The binder covered a patch of helices and loops on a Gfo/Idh/MocA family oxidoreductase from Succinivibrionaceae. Along one side of this surface, helices presented arginine and lysine side chains. Nearby lay several aromatic residues, along with loops whose backbone was open to hydrogen bonding.

Target sequence: MKIAVIGLNWGRVHLSACRELGHEITAVVSRDMEKCRRIADEYGIPGRYQSVSELPGSGFDVISVAVPAAQHYGVLKELQKRSCGIVCEKPVLGFRGTPEMYQDLSGEIFFNYAYPFLQDMDIFYRKLEEMGSIRSISIECLYHLDLNTRFTPEEYFYETVSHPVSLVVHKLQDVVSAVRTAPAEILAQTASGTELRIICREDPSLSGIRHRVTVTGSEARNAAGDDAAPNILRLTGEFVTGSPWHYQPLEYNGKPISEEHFPAADPWYTANKASLGNLLRYFAGEQSRKETLSNGAFDLRKAMIAEDILNCLKA

The starting design was a three-helix minibinder of 68 residues: HKKTFLELSDEFRDDLREIARQYAAASGDDDALETAIDAVEDLLASEGVDSIQTAQLVNWFFQIIGLP

Modelled complex:
């Protein structure tokens, strides 16, 4: 397929992943013309533009948007008139999005959420299905970065937690309420009765970031006496400053159910490539929309559910 | 020659941290992210890193500055 990429900072992930997936990048867009030319020359890309309005009106099967979230509204409003496939980086509008801006967005837009495509997620999903009814899900994102972030605690919470929240929304699409119960905590409920607890705070004992998703089943593991424990599924990822992300073996009831990996490639890059690959198969006519969403893709409605959970941080 | 994450020196990692510090200190500069990413790309080019590895290392830099 013929692809245009808008934004050349994060957009390098899209350029490299789409090329590895066997697609042709025919245009790039950057406000910085020197960067646009340099990167276009590096990738052998013929079309070089400074704005979305300069893109040819036709000739693309997919347009991929990798600009910062603050630019999503303007770019998506301009692109939503086109008949080609539109992929946008998460989030939809982010922490600074307003209700009026969300109401203006429409059409067939997909959002790139990589977390559902992390390595061994097929094992995670199979085990989750075997667990049956789910009592609770805990998302814990702890951090201690050597450097001051430019984000406020609320902005960092919003941005970091959006990843594991996407995993929950992929499997649970019926969140009916979300409330900020403490500065670093959200409590949410689903129509099915699953409780979602979200924590994001600084932890001085860390030297980086830890993401942990803990799923607790409704049913007892083994009904032996009065002390039956629930089934527990756990996903843990760690970022140590100066090293790439490392994902621990998946744990079920305290025991590993997958292997430890020390990949040559960055796990986040691999997950982004898998997420984009799923969307590109759909746009190529090789996969149904239903299968694409079932694999972990986010259309506009599904992405809005993920942001609605986090919008209580804006107040 | 291609470089992997395992071939990056401690000096290279310290240079990335310095770029991240300069980004954090540039509060109120609307172009700070662009400047930081350009500096990362220049550093990677001087190390002979290819386009695919550059994309992975830019992704890693976003994690360092708290944009996972």

All structures and binding changes here came from computer predictions, and none was measured. Each step made two edits to the parent sequence, meaning the best design up to that point.

## Step 1: Ala26 and Leu33

When Ala26 to Ile and Leu33 to Arg were introduced into the starting design, predicted binding was weakened. The binder's Ala26, in helix 1, had only grazed the target's Arg150, while Leu33, in helix 2, had made no consistent contact. The variant could not be placed reliably on the target, so the cause is uncertain. An arginine may have been unwelcome near Arg150, or the edits may have disturbed the binder's own packing.

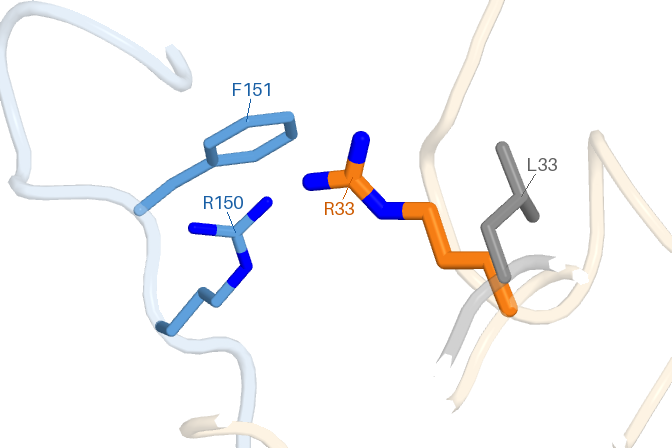
Leu33 to Arg is shown with the old side chain in gray, the new one in orange and the target's Arg150 and Phe151 in blue. Each close-up shows one of several predicted models, with close polar atoms joined by dashes; the text counts only contacts that most of the models share.

## Step 2: Glu34 and Phe62

Relative to the parent sequence, Glu34 to Gly with Phe62 to Leu gave a roughly equivalent predicted binder. In helix 2, glycine gave up a hydrogen bond to the target's Asn9 and a salt bridge to its Lys35, but also removed a negative charge close to its Asp32. These effects may have offset each other. In helix 3, leucine still rested against the target's Trp10, though it lost phenylalanine's contact with Asn9. Neither edit was kept.

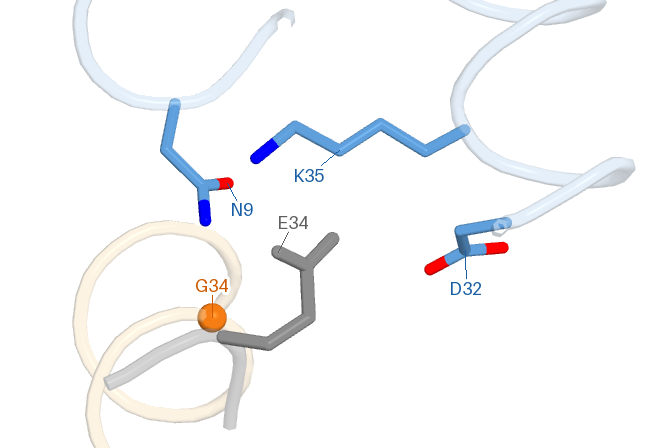
Glu34 to Gly is shown with the target's Asn9, Asp32 and Lys35.

## Step 3: Tyr23 and Phe62

For the binder carrying Tyr23 to Arg and Phe62 to Ser, the modelled association was disfavored relative to the parent sequence. Tyr23, in helix 1, had leaned on the target's Arg150, and Phe62 on its Asn9 and Trp10. No dependable arrangement emerged for the variant. Plausibly, arginine brought like charges together, or serine was too small and polar to cover the tryptophan.

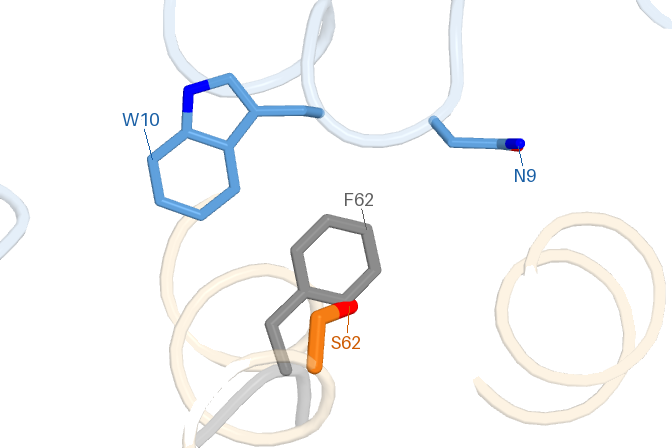
Phe62 to Ser is overlaid on the parent's pose, beside the target's Asn9 and Trp10.

## Step 4: Tyr23 and Asn59

Predicted binding after Tyr23 to Gln and Asn59 to Trp was weaker. Asn59, in helix 3, had sat against the target's Trp10 and hydrogen bonded to its Asp266. Tryptophan may have been too bulky there, while glutamine removed the ring that had met the target's Arg150. With the variant's position unresolved, neither explanation could be checked.

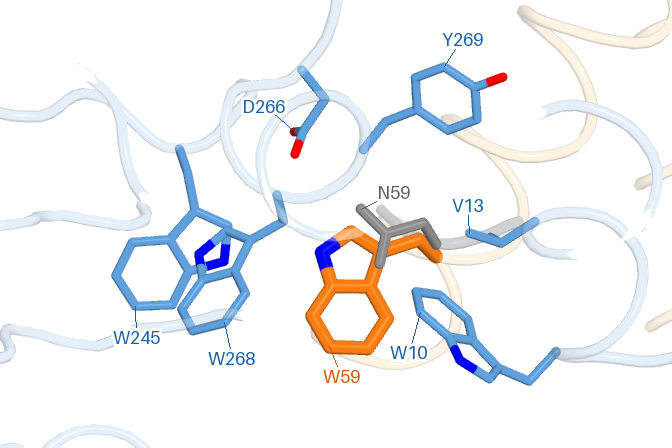
Asn59 to Trp is shown among target residues including Trp10, Trp245, Asp266 and Trp268.

## Step 5: Ser51 and Ala55

Introducing Ser51 to His and Ala55 to Gln into helix 3 weakened computed binding. Ser51 had hydrogen bonded to the target's Glu42 and, through backbone interactions, to its Ser16 and Tyr43. Ala55 had lain against the target's Arg12. The new contacts were uncertain, but two larger side chains could have crowded a stretch where the helix ran close to the target.

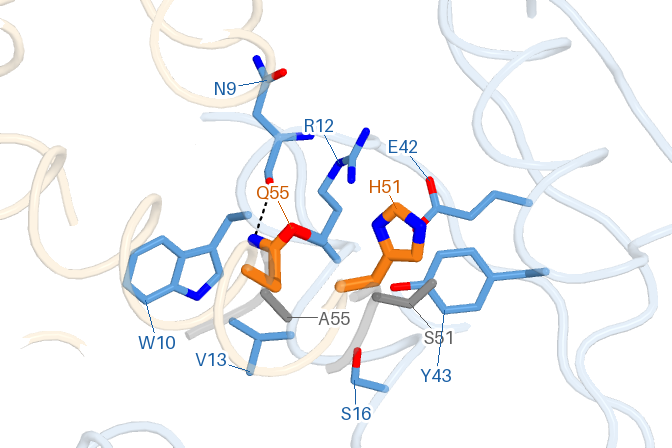
Ser51 to His and Ala55 to Gln are shown with target residues including Arg12, Ser16, Glu42 and Tyr43.

## Step 6: Arg21 and Asp38

Compared with the parent sequence, Arg21 to Met and Asp38 to Glu made a poorer predicted binder. Arg21, in helix 1, had just brushed the target's Leu147. Asp38, in helix 2, had formed salt bridges with the target's Lys35 and Arg38, close to its Asp32. Glutamate keeps the charge but reaches farther, which might have suited that cluster less well. The prediction offered no trustworthy geometry, and either edit could have been responsible.

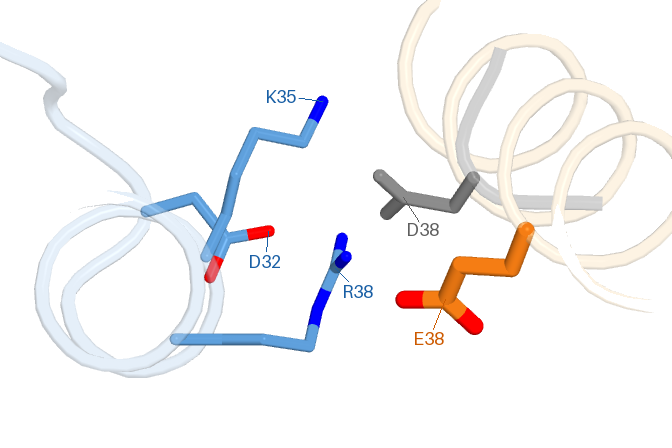
Asp38 to Glu is shown with the target's Asp32, Lys35 and Arg38.

## Step 7: Phe5 and Ala55

With Phe5 to Val and Ala55 to Glu, the computed association was less favorable than the parent's. Phe5, in helix 1, had rested on the target's Pro244, which a short valine might not reach. Glutamate could in principle pair with the target's Arg12, but may not have fitted in the space alanine occupied. The variant's placement was too uncertain to tell.

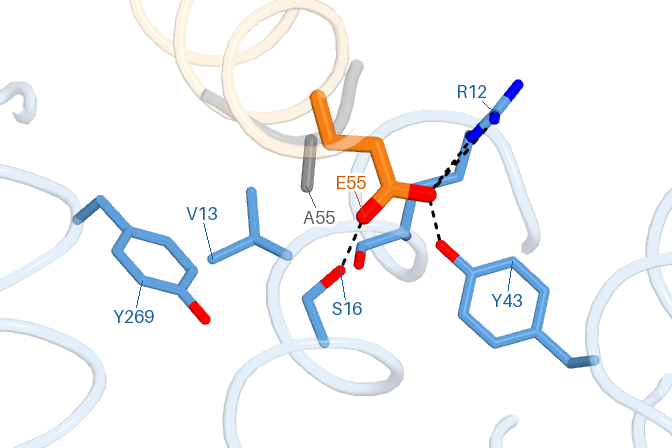
Ala55 to Glu is shown with the target's Arg12, Val13, Ser16, Tyr43 and Tyr269.

## Step 8: Gly28 and Asn59

Modelled binding after Gly28 to Val and Asn59 to His was about the same. Histidine preserved asparagine's contact with the target's Trp10 and its hydrogen bond to Asp266, and also reached Trp268. Val28, in the loop after helix 1, only skimmed the target's Thr149 and Arg150. That arginine gained a salt bridge with the binder's Asp30 but lost its packing with the binder's Tyr23. The changes apparently balanced, and the starting design remained the parent sequence.

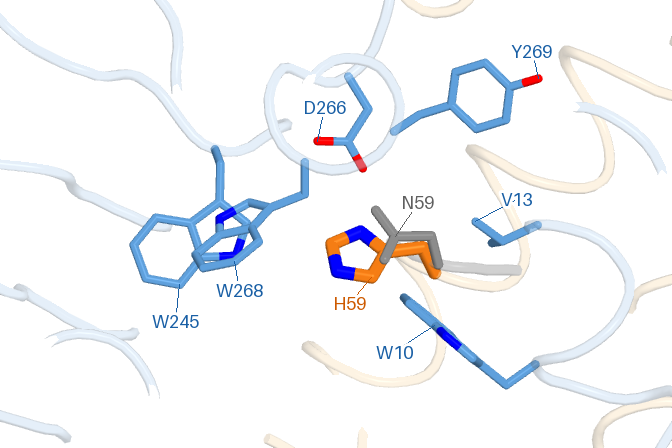
Asn59 to His is shown among target residues including Trp10, Asp266 and Trp268.

## Step 9: Arg21 and Ala55

When Arg21 to Lys and Ala55 to Met entered the parent sequence, predicted binding weakened. No reliable complex was obtained. Lysine conserved the charge at a position only lightly touching the target's Leu147, so methionine, replacing the alanine beside the target's Arg12, seems the likelier cause. Polar, acidic and hydrophobic replacements for Ala55 had all appeared in poorer variants, suggesting a size limit, although none was tested alone.

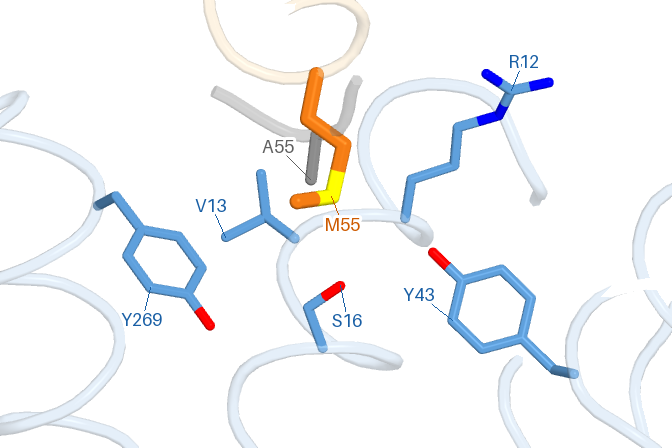
Ala55 to Met is shown with target residues including Arg12, Val13 and Tyr269.

## Step 10: Asn59 and Ile64

Relative to the parent sequence, Asn59 to Ser and Ile64 to Val made a far better predicted binder. Serine kept the contact with the target's Trp10 and the hydrogen bond to its Asp266. Farther along helix 3, valine only grazed the target's Leu147 and Phe239, whereas isoleucine had packed against Phe239. Elsewhere, the binder's Phe5, Ala55 and Gln56 gained contacts with the target's Ala265, Tyr269 and Asp266, respectively.

Smaller side chains may have let the helix settle closer. That would fit serine being favored at position 59, histidine tolerated and tryptophan too large, though the credit belongs to the pair. Both edits were carried forward.

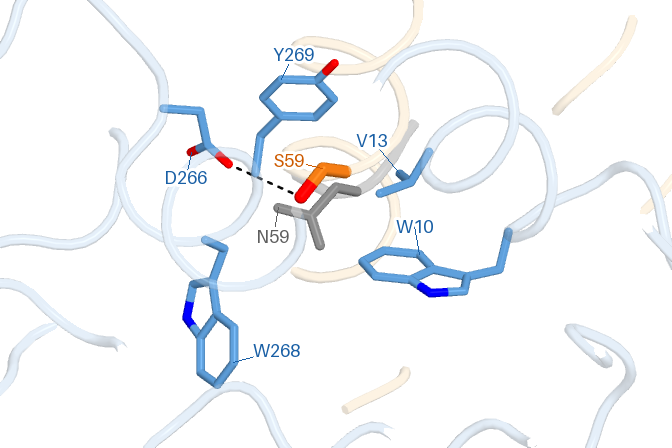
Asn59 to Ser is shown with the target's Trp10, Val13, Asp266, Trp268 and Tyr269.

## Step 11: Arg21 and Val58

For the binder carrying Arg21 to Glu and Val58 to Thr, the predicted association was strongly disfavored relative to the new parent sequence. In that parent, Arg21 lay against the target's Leu147, and Val58, in helix 3, against its Arg12. Both contacts became marginal, and the binder's Ala26 lost a backbone hydrogen bond to the target's Arg150. Glutamate is shorter than arginine, and threonine swaps a methyl for a hydroxyl, so lost nonpolar packing is a reasonable explanation.

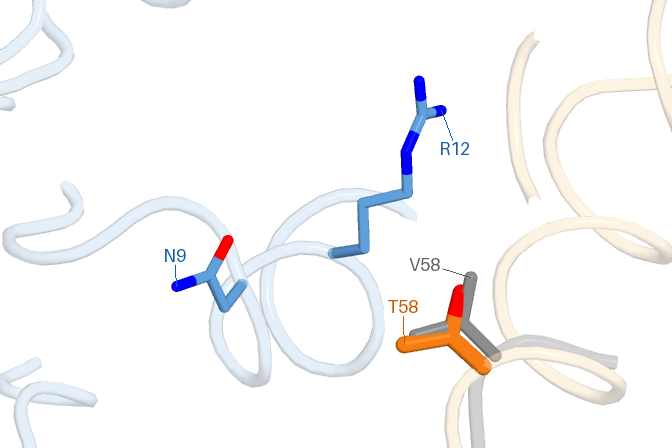
Val58 to Thr is shown with the target's Asn9 and Arg12.

## Step 12: Ser9 and Ser27

Computed binding after Ser9 to Met and Ser27 to Gly was stronger. In helix 1, Ser9 had scarcely reached the target's Pro244, while the longer methionine lay across both Ser243 and Pro244. Position 27 remained in light contact with the target's Arg150, but glycine's flexibility may have let the binder's loop rearrange. Arg150 traded its contacts with the binder's Tyr23 and Ala26 for a backbone hydrogen bond with Gly28 and a salt bridge with Asp30. The binder's Thr4 also lost contact with the target's Ala264. This variant became the parent sequence.

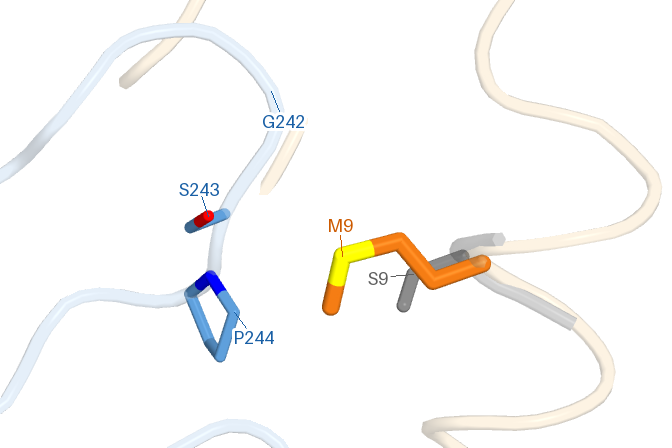
Ser9 to Met is shown with the target's Gly242, Ser243 and Pro244.

## Step 13: Arg17 and Val64

Introducing Arg17 to Ile and Val64 to Ile improved predicted binding. In helix 1, position 17 exchanged faint contacts with the target's Asp146 and Thr241 for faint ones with its Leu147 and Gly242. The restored Ile64 brushed the target's Leu147 and Phe239, as valine had, plus Thr241. These contacts hardly explain the gain, which may have been indirect: the binder's Arg21 settled against Leu147, and its Ala24 and Gly28 made backbone hydrogen bonds to the target's Thr149. Both edits were kept.

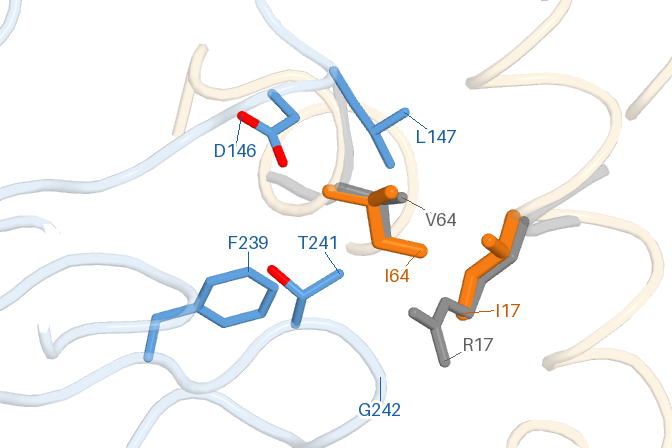
Arg17 to Ile and Val64 to Ile are shown with the target's Asp146, Leu147, Phe239, Thr241 and Gly242.

## Step 14: Glu41 and Phe62

Against the parent sequence, Glu41 to Asp and Phe62 to Leu made a poorer predicted binder. Glu41, in helix 2, had lain along the target's Arg12 and formed salt bridges with Arg12, Lys35 and Arg38. The shorter aspartate kept only the bridge to Arg12. Leucine again held the target's Trp10 but not its Asn9. The binder also lost Ser51's hydrogen bond to the target's Glu42 and Pro68's contact with its Trp268. Since Leu62 was tolerated in step 2, aspartate's limited reach is the likelier cause, although the backgrounds differed.

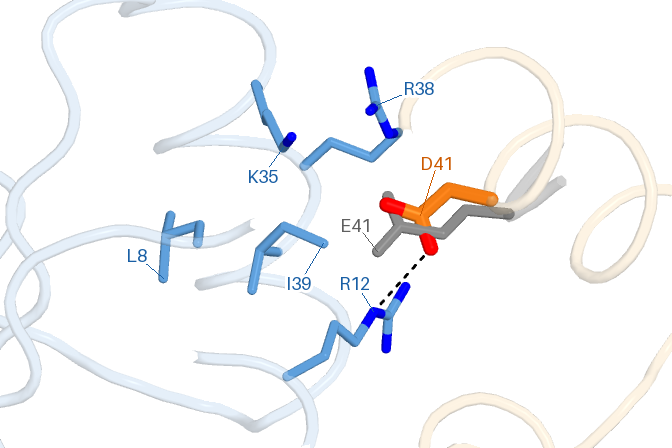
Glu41 to Asp is shown with target residues including Arg12, Lys35 and Arg38.

## What this target wants

The best design came from step 13 and was predicted to bind far better than the start, with a confidently modelled interface. Its net edits were Ser9 to Met, Arg17 to Ile, Ser27 to Gly and Asn59 to Ser.

Final sequence: HKKTFLELMDEFRDDLIEIARQYAAAGGDDDALETAIDAVEDLLASEGVDSIQTAQLVSWFFQIIGLP

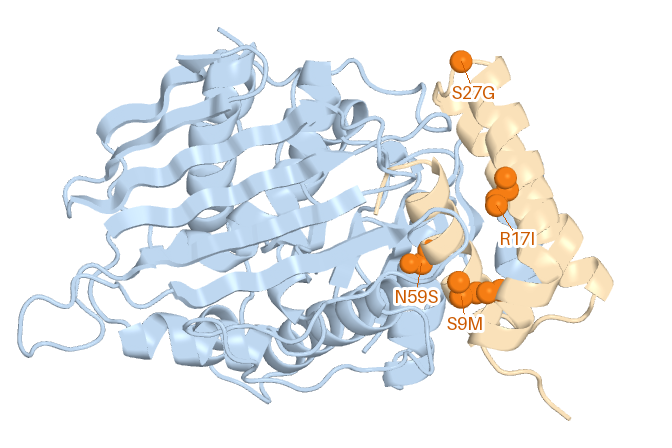
The final complex is shown with the target in pale blue, the binder in pale orange and side chains that differ from the start as orange spheres.

Because the edits came in pairs, preferences at single positions remain inferences. On the binder's helix 3, the predictions favored small residues at Ser51, Ala55 and Ser59, alongside nonpolar packing from Val58, Trp60 and Phe62. On helix 2, they favored acids of suitable length, Asp38 and Glu41, facing the target's Arg12, Lys35 and Arg38. On helix 1, they favored hydrophobic Phe5, Met9 and Ile17 toward the target's loops and the long Arg21 against its Leu147, followed by a flexible glycine loop near its Thr149 and Arg150.

The predictions disfavored variants that enlarged the binder's positions 51 or 55, put tryptophan at 59, made 58 or 62 polar, or changed the length of the acids at 38 and 41.